The target is a tail fiber protein from Comamonas, possibly just one domain of it.

Target sequence: MPLVVPTPIPAYPPAPQPTDDRVSFSTKAFALAASYEPQRVAFNIALDQVHANSQWAQSKAQEAQDSAMAASQSASNAHASRVAVDEAVNDVREALDAIKAGPVASVNGRNGVVVGLQEALIQRVSTAADNGQPLLVGSEYALSAGSAYSRSLPVGVAGNQIVLNSTGGWAASLFTLGRANAAHTINGVADNVLFDSDSARRIIASCTAPGAWTLTIS

Starting minibinder: MEELQKEYEELKKAIKFLDKLFEKVIKDVLEWWEKDEDDDDDDDDDDDDDEKEKLAQAFQFVMKQFQELIQKLQALLEDNQILAEVAS

The predicted pose of the binder on its target:
Amino acid sequence: MPLVVPTPIPAYPPAPQPTDDRVSFSTKAFALAASYEPQRVAFNIALDQVHANSQWAQSKAQEAQDSAMAASQSASNAHASRVAVDEAVNDVREALDAIKAGPVASVNGRNGVVVGLQEALIQRVSTAADNGQPLLVGSEYALSAGSAYSRSLPVGVAGNQIVLNSTGGWAASLFTLGRANAAHTINGVADNVLFDSDSARRIIASCTAPGAWTLTIS
Amino acid sequence: MEELQKEYEELKKAIKFLDKLFEKVIKDVLEWWEKDEDDDDDDDDDDDDDEKEKLAQAFQFVMKQFQELIQKLQALLEDNQILAEVAS
């Protein structure tokens, strides 16, 4: 209920005085008595309106208090949410740091997605005890002379390399560089290659296609 | 708010008490008026003056009491004006 301006109470007529004559006294007395009922009614109406206004004001004060408390709680909840977000951000940052510091931080000073990395050749020794065994791609062999023996180039894929370091001494005991299949080629020829030189040589076998190897002397 | 409720209740009670006082004063006036119709009391004009003075005093008392209640109600009306300003 909205606030209302209470109705004014009417003024009452003059009261009888002891100095009034009988007629004047009784006229004033009965006029005052007659005026009391409408004045009493107006008084009670105004009093009830004031009371209702006071109750309305109290209700609005309570609503304001409740709104202030709700705002305070919302501010507290917002603060708690900000703290939770800050913690989640820190957790994400720590996880990212752990990913960067994982099992490999960099490769040759590169980090992130590393492309173009070529594997270093595995250093191996080959002796007559290895006779008949295929050579392994991605290897650099030190070939030991002293007894004749053979090893074969594998099928391979384009880009594979095998390096053979001959120390010489093969003129008396040949090393045979074979093939995994009789149809495979070395320098375009379907035949084995014999190492028969006493001179030290570094020979690079490069696979150009499965079963096709090219030899170069470095 | 409990104090305003107490004032409201006190004023309601006080106006009911004034109802009873007005009823009594009206009855006393009617009795005084009826006595003068009966002309057997020739003792003394002083009795009539004494009765009028008592009735006038009774009216003055009741009117003063009502004026005091109106003043208290006016104080509550002023508080209502302050509440209206805060509510705007």

All structures and effects described here come from computation, and none has been measured in an experiment.

## Trial 1: Y8F + L73Y

What happens with Y8F in the binder's first helix and L73Y in its second?

Result: The pair scores far below the starting design, which remains the running best. Binder Y8 lies against target L47 and H51 and hydrogen bonds to target D48, while binder L73 nestles among target F43, A46 and L47. Phenylalanine lacks the hydroxyl for that bond, and tyrosine may be too bulky for the leucine's niche. The variant cannot be placed reliably on the target, so both explanations are inferences.

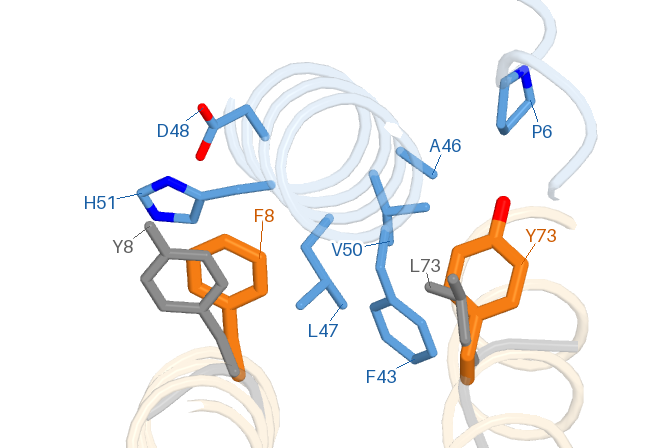
Y8F and L73Y near target F43, A46, L47, D48 and H51, with old side chains in gray, new ones in orange and target residues in blue. Each close-up shows one of several predicted models, with close polar atoms joined by dashes; a bond that most other predictions lack is treated as absent in the text.

## Trial 2: E53V + L76V

How do two valines in the second helix fare?

Result: E53V + L76V is computed to be unfavorable and is dropped. In the running best, binder E53 touches target P18 and binder L76 touches target V50. The variant's binding geometry is uncertain, but valine is shorter than either residue and less suited to a helix, so lost reach or a less stable helix could be responsible.

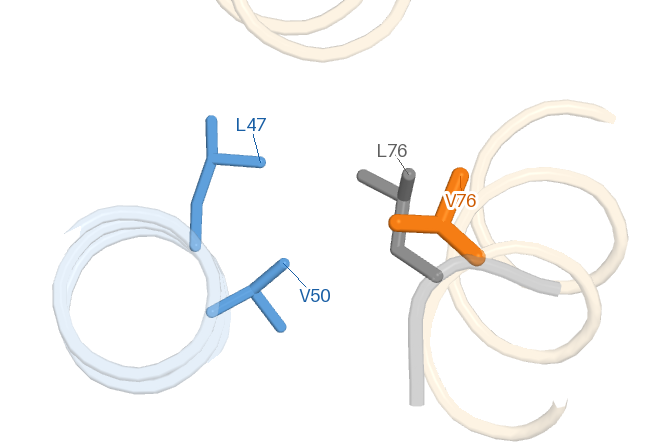
L76V beside target L47 and V50.

## Trial 3: L30A + L69K

What if one binder leucine becomes alanine and another lysine?

Result: L30A + L69K scores below the running best and is set aside. Each leucine covers a target phenylalanine: L30 meets F30, and L69 meets F43. Alanine offers less nonpolar surface, and lysine brings a charge to a greasy patch. Either could hurt, though no dependable model of the complex emerges to show which.

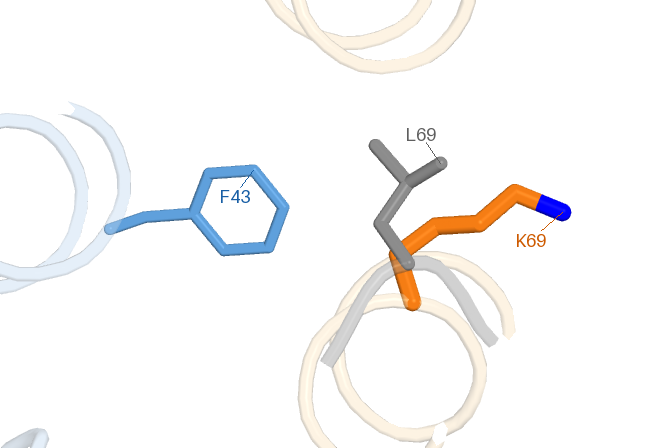
L69K next to target F43.

## Trial 4: Y8L + M63V

How does the binder respond to an aliphatic swap in each helix?

Result: Y8L + M63V lands far below the running best and is discarded, with no trustworthy placement on the target. Leucine at binder position 8 gives up both the ring beside target H51 and the hydrogen bond to target D48. Binder M63 extends to target Y12, A15 and L32, a span that a short, branched valine probably cannot cover.

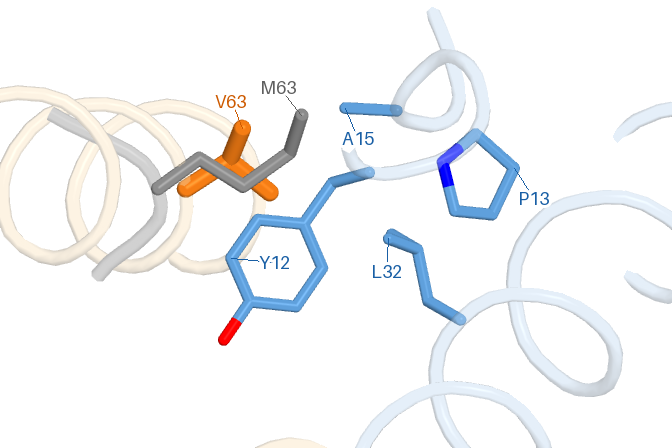
M63V among target Y12, P13, A15 and L32.

## Trial 5: L4P + L83D

What do swaps near the two ends of the binder do?

Result: L4P + L83D scores about level with the running best and is not kept. Binder position 4 only grazes target S54, as either leucine or proline. Binder L83 rests on target A57, whereas aspartate finds no lasting partner. Proline and aspartate can be costly inside a helix, so their tolerance here suggests that these outlying positions contribute little.

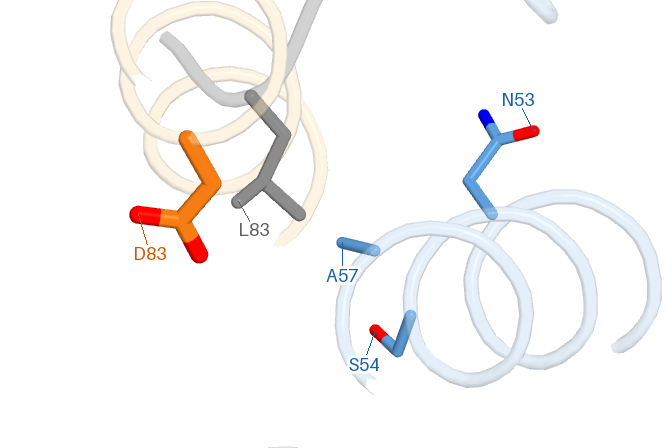
L83D near target N53, S54 and A57.

## Trial 6: L18Y + A56G

What comes of enlarging one binder side chain and removing another?

Result: L18Y + A56G is computed to be unfavorable, and the running best stands. Binder L18 only brushes target Y36, and tyrosine there makes no consistent contact. Binder A56 tucks against target Q17, P18 and F25, while glycine keeps just a faint touch on that region. Elsewhere, binder K12 loses its salt bridge to target D48, and binder W33 lets go of target R22. Glycine is the likelier culprit, since it removes a well-placed methyl group and loosens helices, but it is not tested alone.

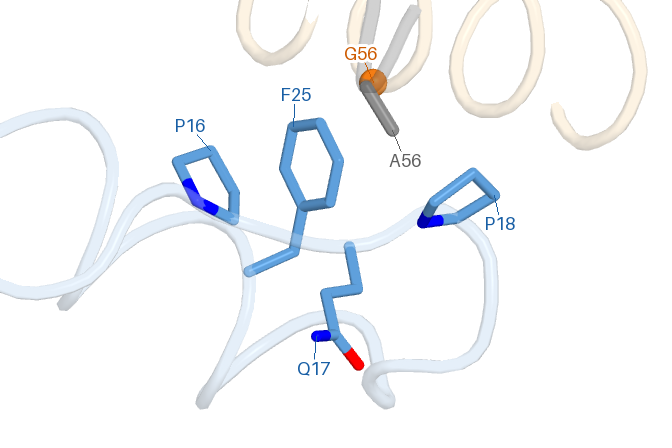
A56G facing target P16, Q17, P18 and F25.

## Trial 7: Y8R + D36L

What if the first helix gains a positive charge and loses a negative one?

Result: Y8R + D36L scores below the running best and goes no further. Arginine at binder position 8 could in principle pair with target D48, but it may not replace the tyrosine ring against target L47 and H51. Leucine cannot make the salt bridge that binder D36 forms with target R22. The variant's position on the target is too uncertain to check either idea.

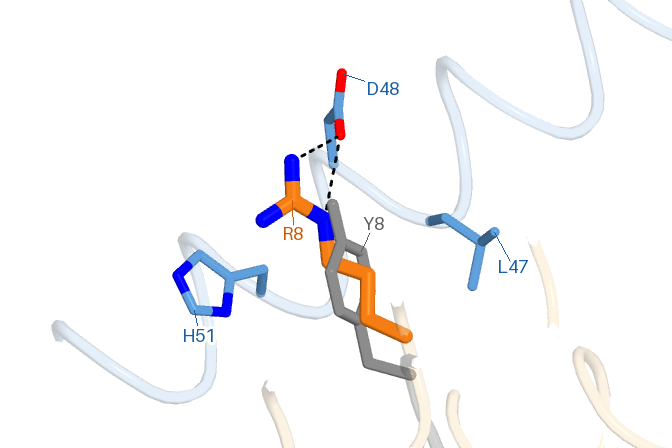
Y8R beside target L47, D48 and H51.

## Trial 8: D19V + F22Y

How do two swaps a turn apart in the first helix play out?

Result: D19V + F22Y is computed to be strongly unfavorable and is not carried forward. Binder D19 hydrogen bonds to target Y36 and forms a salt bridge with target R40, and valine's side chain can do neither. Binder F22 also leans on Y36, where an added hydroxyl might crowd the interface or be buried without a partner. With no reliable bound structure, the cause stays open.

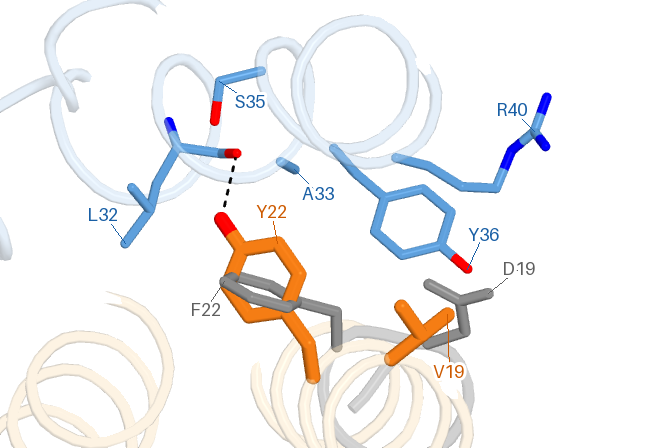
D19V and F22Y near target L32, A33, Y36 and R40.

## Trial 9: I26Y + F59N

What happens when the first helix gains an aromatic ring and the second loses one?

Result: I26Y + F59N makes little difference, so the running best is unchanged. Tyrosine at binder position 26 keeps isoleucine's contact with target A33 and adds target F30. Asparagine at position 59 still meets target P16 and L32 but loses target A29. A gain may be offsetting a loss, or both swaps may simply be tolerated.

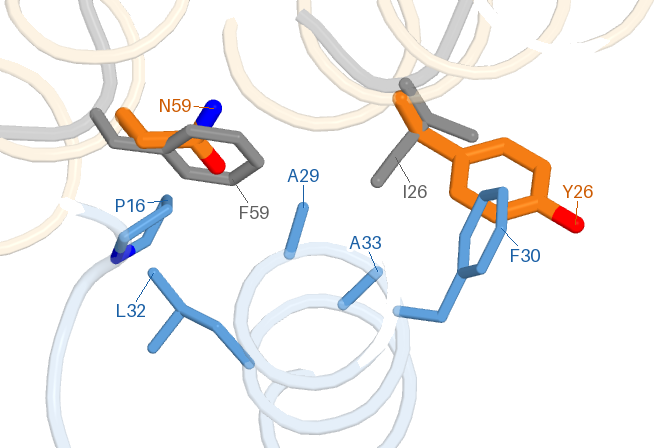
I26Y and F59N around target P16, A29, F30, L32 and A33.

## Trial 10: V29L + W33Q

What about a larger side chain at binder position 29 and a smaller one at 33?

Result: V29L + W33Q scores above the starting design and becomes the running best. Leucine touches target A29 and F30, just as valine does, but it suits a helix better and may fill the space more fully. Glutamine gives up tryptophan's contacts with target R22 and S26 and settles against target F30.

Target R22 stays engaged, gaining a backbone hydrogen bond with binder W32 and a salt bridge with binder D48. That bridge also appears in trials 5 and 6, so it is unlikely to explain the gain by itself. Neither swap can be credited separately.

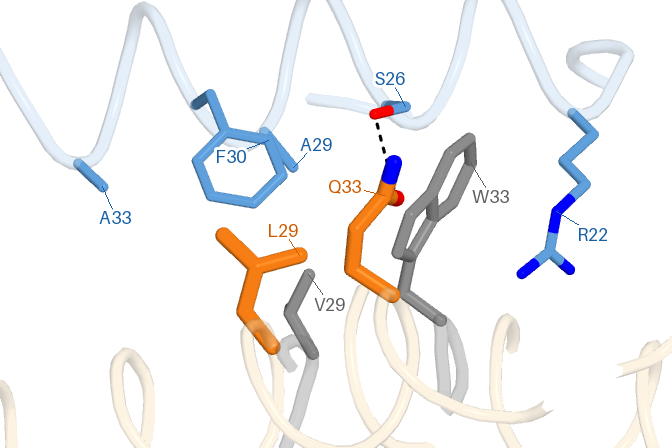
V29L and W33Q near target R22, S26, A29 and F30.

## Trial 11: L29F + F66K

What if position 29 grows again while a second-helix phenylalanine becomes lysine?

Result: L29F + F66K is computed to be roughly neutral and is left behind. Phenylalanine at binder position 29 adds target F25 and S26 to leucine's contacts. Binder F66 sits among target Y12, Y36, Q39 and F43, whereas lysine keeps only Y12, to which it hydrogen bonds. Binder D19 also loses its salt bridge to target R40. Broader coverage at 29 may make up for these losses.

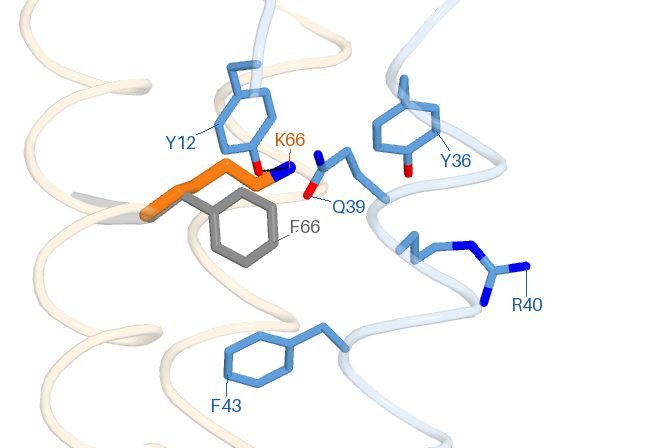
F66K among target Y12, Y36, Q39, R40 and F43.

## Trial 12: D43E + A84I

How do longer side chains fare in the binder's connecting loop and near its C-terminus?

Result: D43E + A84I scores about the same as the running best and is not adopted. Neither acid at binder position 43 holds a contact with the target. Isoleucine at 84 retains alanine's contact with target L3 and adds target N53, but this extra touch at the edge brings no evident benefit.

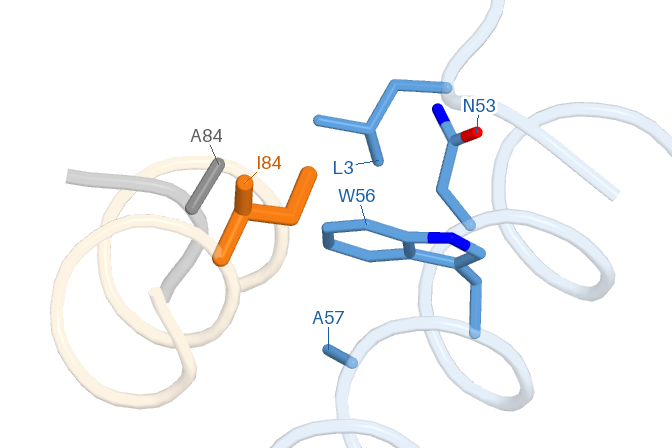
A84I near target L3, N53, W56 and A57.

## Trial 13: F22M + L77Q

What happens with methionine at binder position 22 and glutamine at 77?

Result: F22M + L77Q is computed to be favorable, and both swaps join V29L + W33Q in the running best. Methionine stays against target Y36, though it loses phenylalanine's contact with target A33. Glutamine preserves leucine's contacts with target P6 and V50 and adds a hydrogen bond to target N53.

Glutamine plausibly suits this mixed surface, with its carbon stem on the nonpolar residues and its amide meeting a polar partner. Flexible methionine may also fit more easily than a rigid ring, and the two contributions cannot be separated.

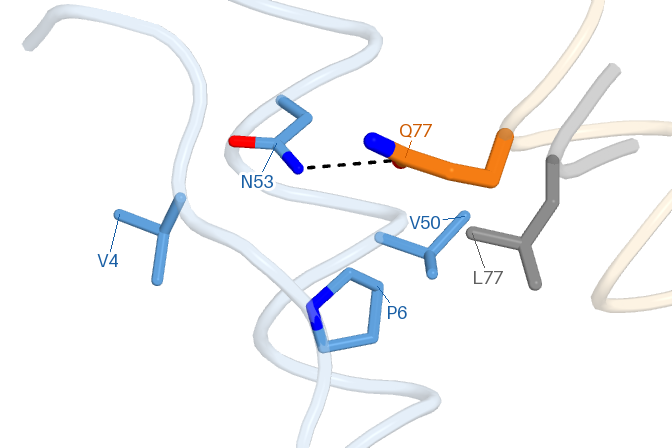
L77Q beside target V4, P6, V50 and N53.

## Trial 14: M63L + N80Q

What do two conservative swaps in the second helix do?

Result: M63L + N80Q scores below the running best and is dropped. Leucine at binder position 63 meets target Y12 and L32, as methionine does. The clearer change is at 80, where asparagine hydrogen bonds to target S54 and to the backbone of target V50. Glutamine stays close but makes neither bond, perhaps because its extra carbon pushes the amide out of position. Branching at 63 may also matter, since the valine variant in trial 4 loses ground too.

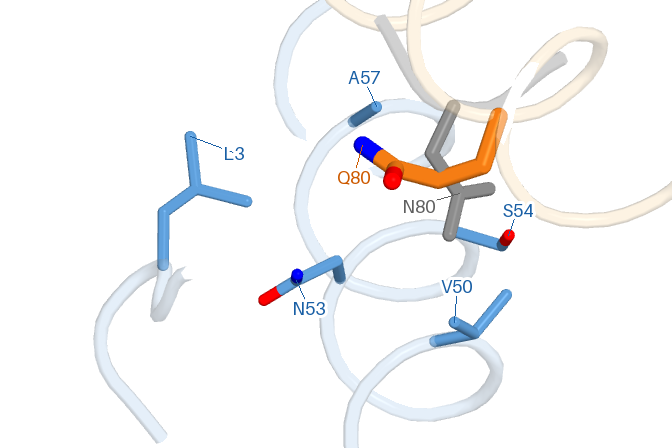
N80Q near target V50, N53, S54 and A57.

## Trial 15: L11F + D19Y

How does the first helix take two new aromatic rings?

Result: L11F + D19Y scores on a par with the running best and is not kept. Phenylalanine at binder position 11 reaches target F43 as well as L47. Tyrosine at 19 gives up aspartate's hydrogen bonds to target Y36 and salt bridge to target R40, but lies against both residues and hydrogen bonds to target E37. The salt bridge therefore seems replaceable when other contacts compensate, which valine in trial 8 may be too small to supply.

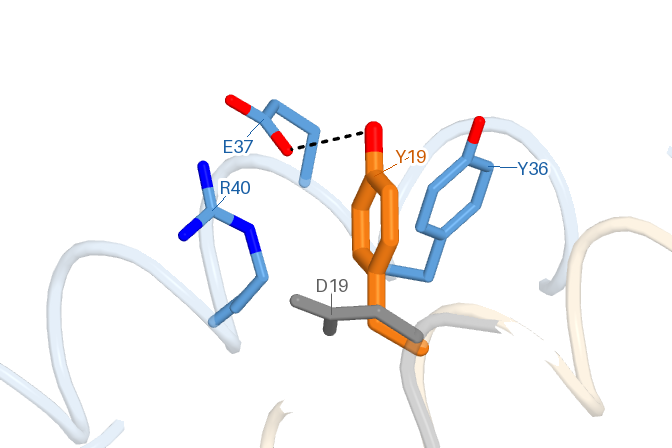
D19Y beside target Y36, E37 and R40.

## What this target wants

The best design overall carries F22M + V29L + W33Q + L77Q. It scores far above the start, and its interface is predicted with confidence.

Final sequence: MEELQKEYEELKKAIKFLDKLMEKVIKDLLEWQEKDEDDDDDDDDDDDDDEKEKLAQAFQFVMKQFQELIQKLQALQEDNQILAEVAS

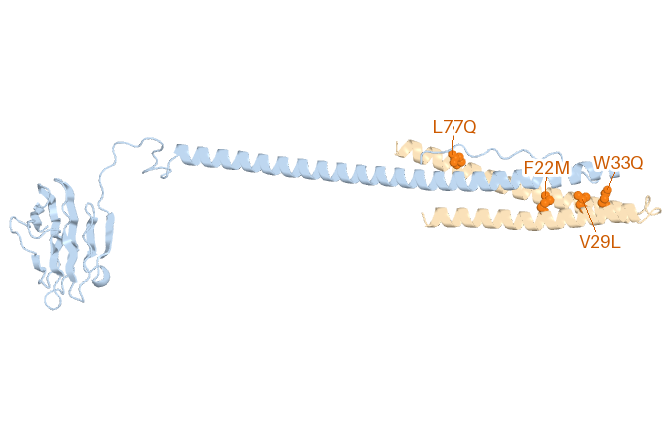
The whole final complex, with the target in pale blue, the binder in pale orange and the side chains that differ from the start as orange spheres.

The predictions favor two helices that cover a long nonpolar stripe on the target. Binder L29 and L30 cover target F30, with Q33 alongside, and M22 meets target Y36. Binder A56 fits against target P18 and F25, and unbranched M63 reaches target Y12 and L32. Binder L69 and L73 lie on target F43, with L73 extending to L47 and V50.

Along that stripe, the predictions favor polar groups of the right length. Binder Y8 and K12 engage target D48, binder D36 pairs with target R22, and binder Q77 and N80 hydrogen bond to target N53 and S54, respectively. Position 19 accepts aspartate or tyrosine beside target Y36 and R40. Positions 4, 43, 83 and 84 appear forgiving, and swaps at 11, 26, 59 and 66 are tolerated in the pairs tried.

Because every swap comes with a partner, the warnings are tentative. The predictions argue against replacing Y8, shrinking L30, A56 or L76, branching position 63, putting a charge at 69, or enlarging L73 or N80. They also disfavor leucine at 36, and valine at 19 combined with tyrosine at 22.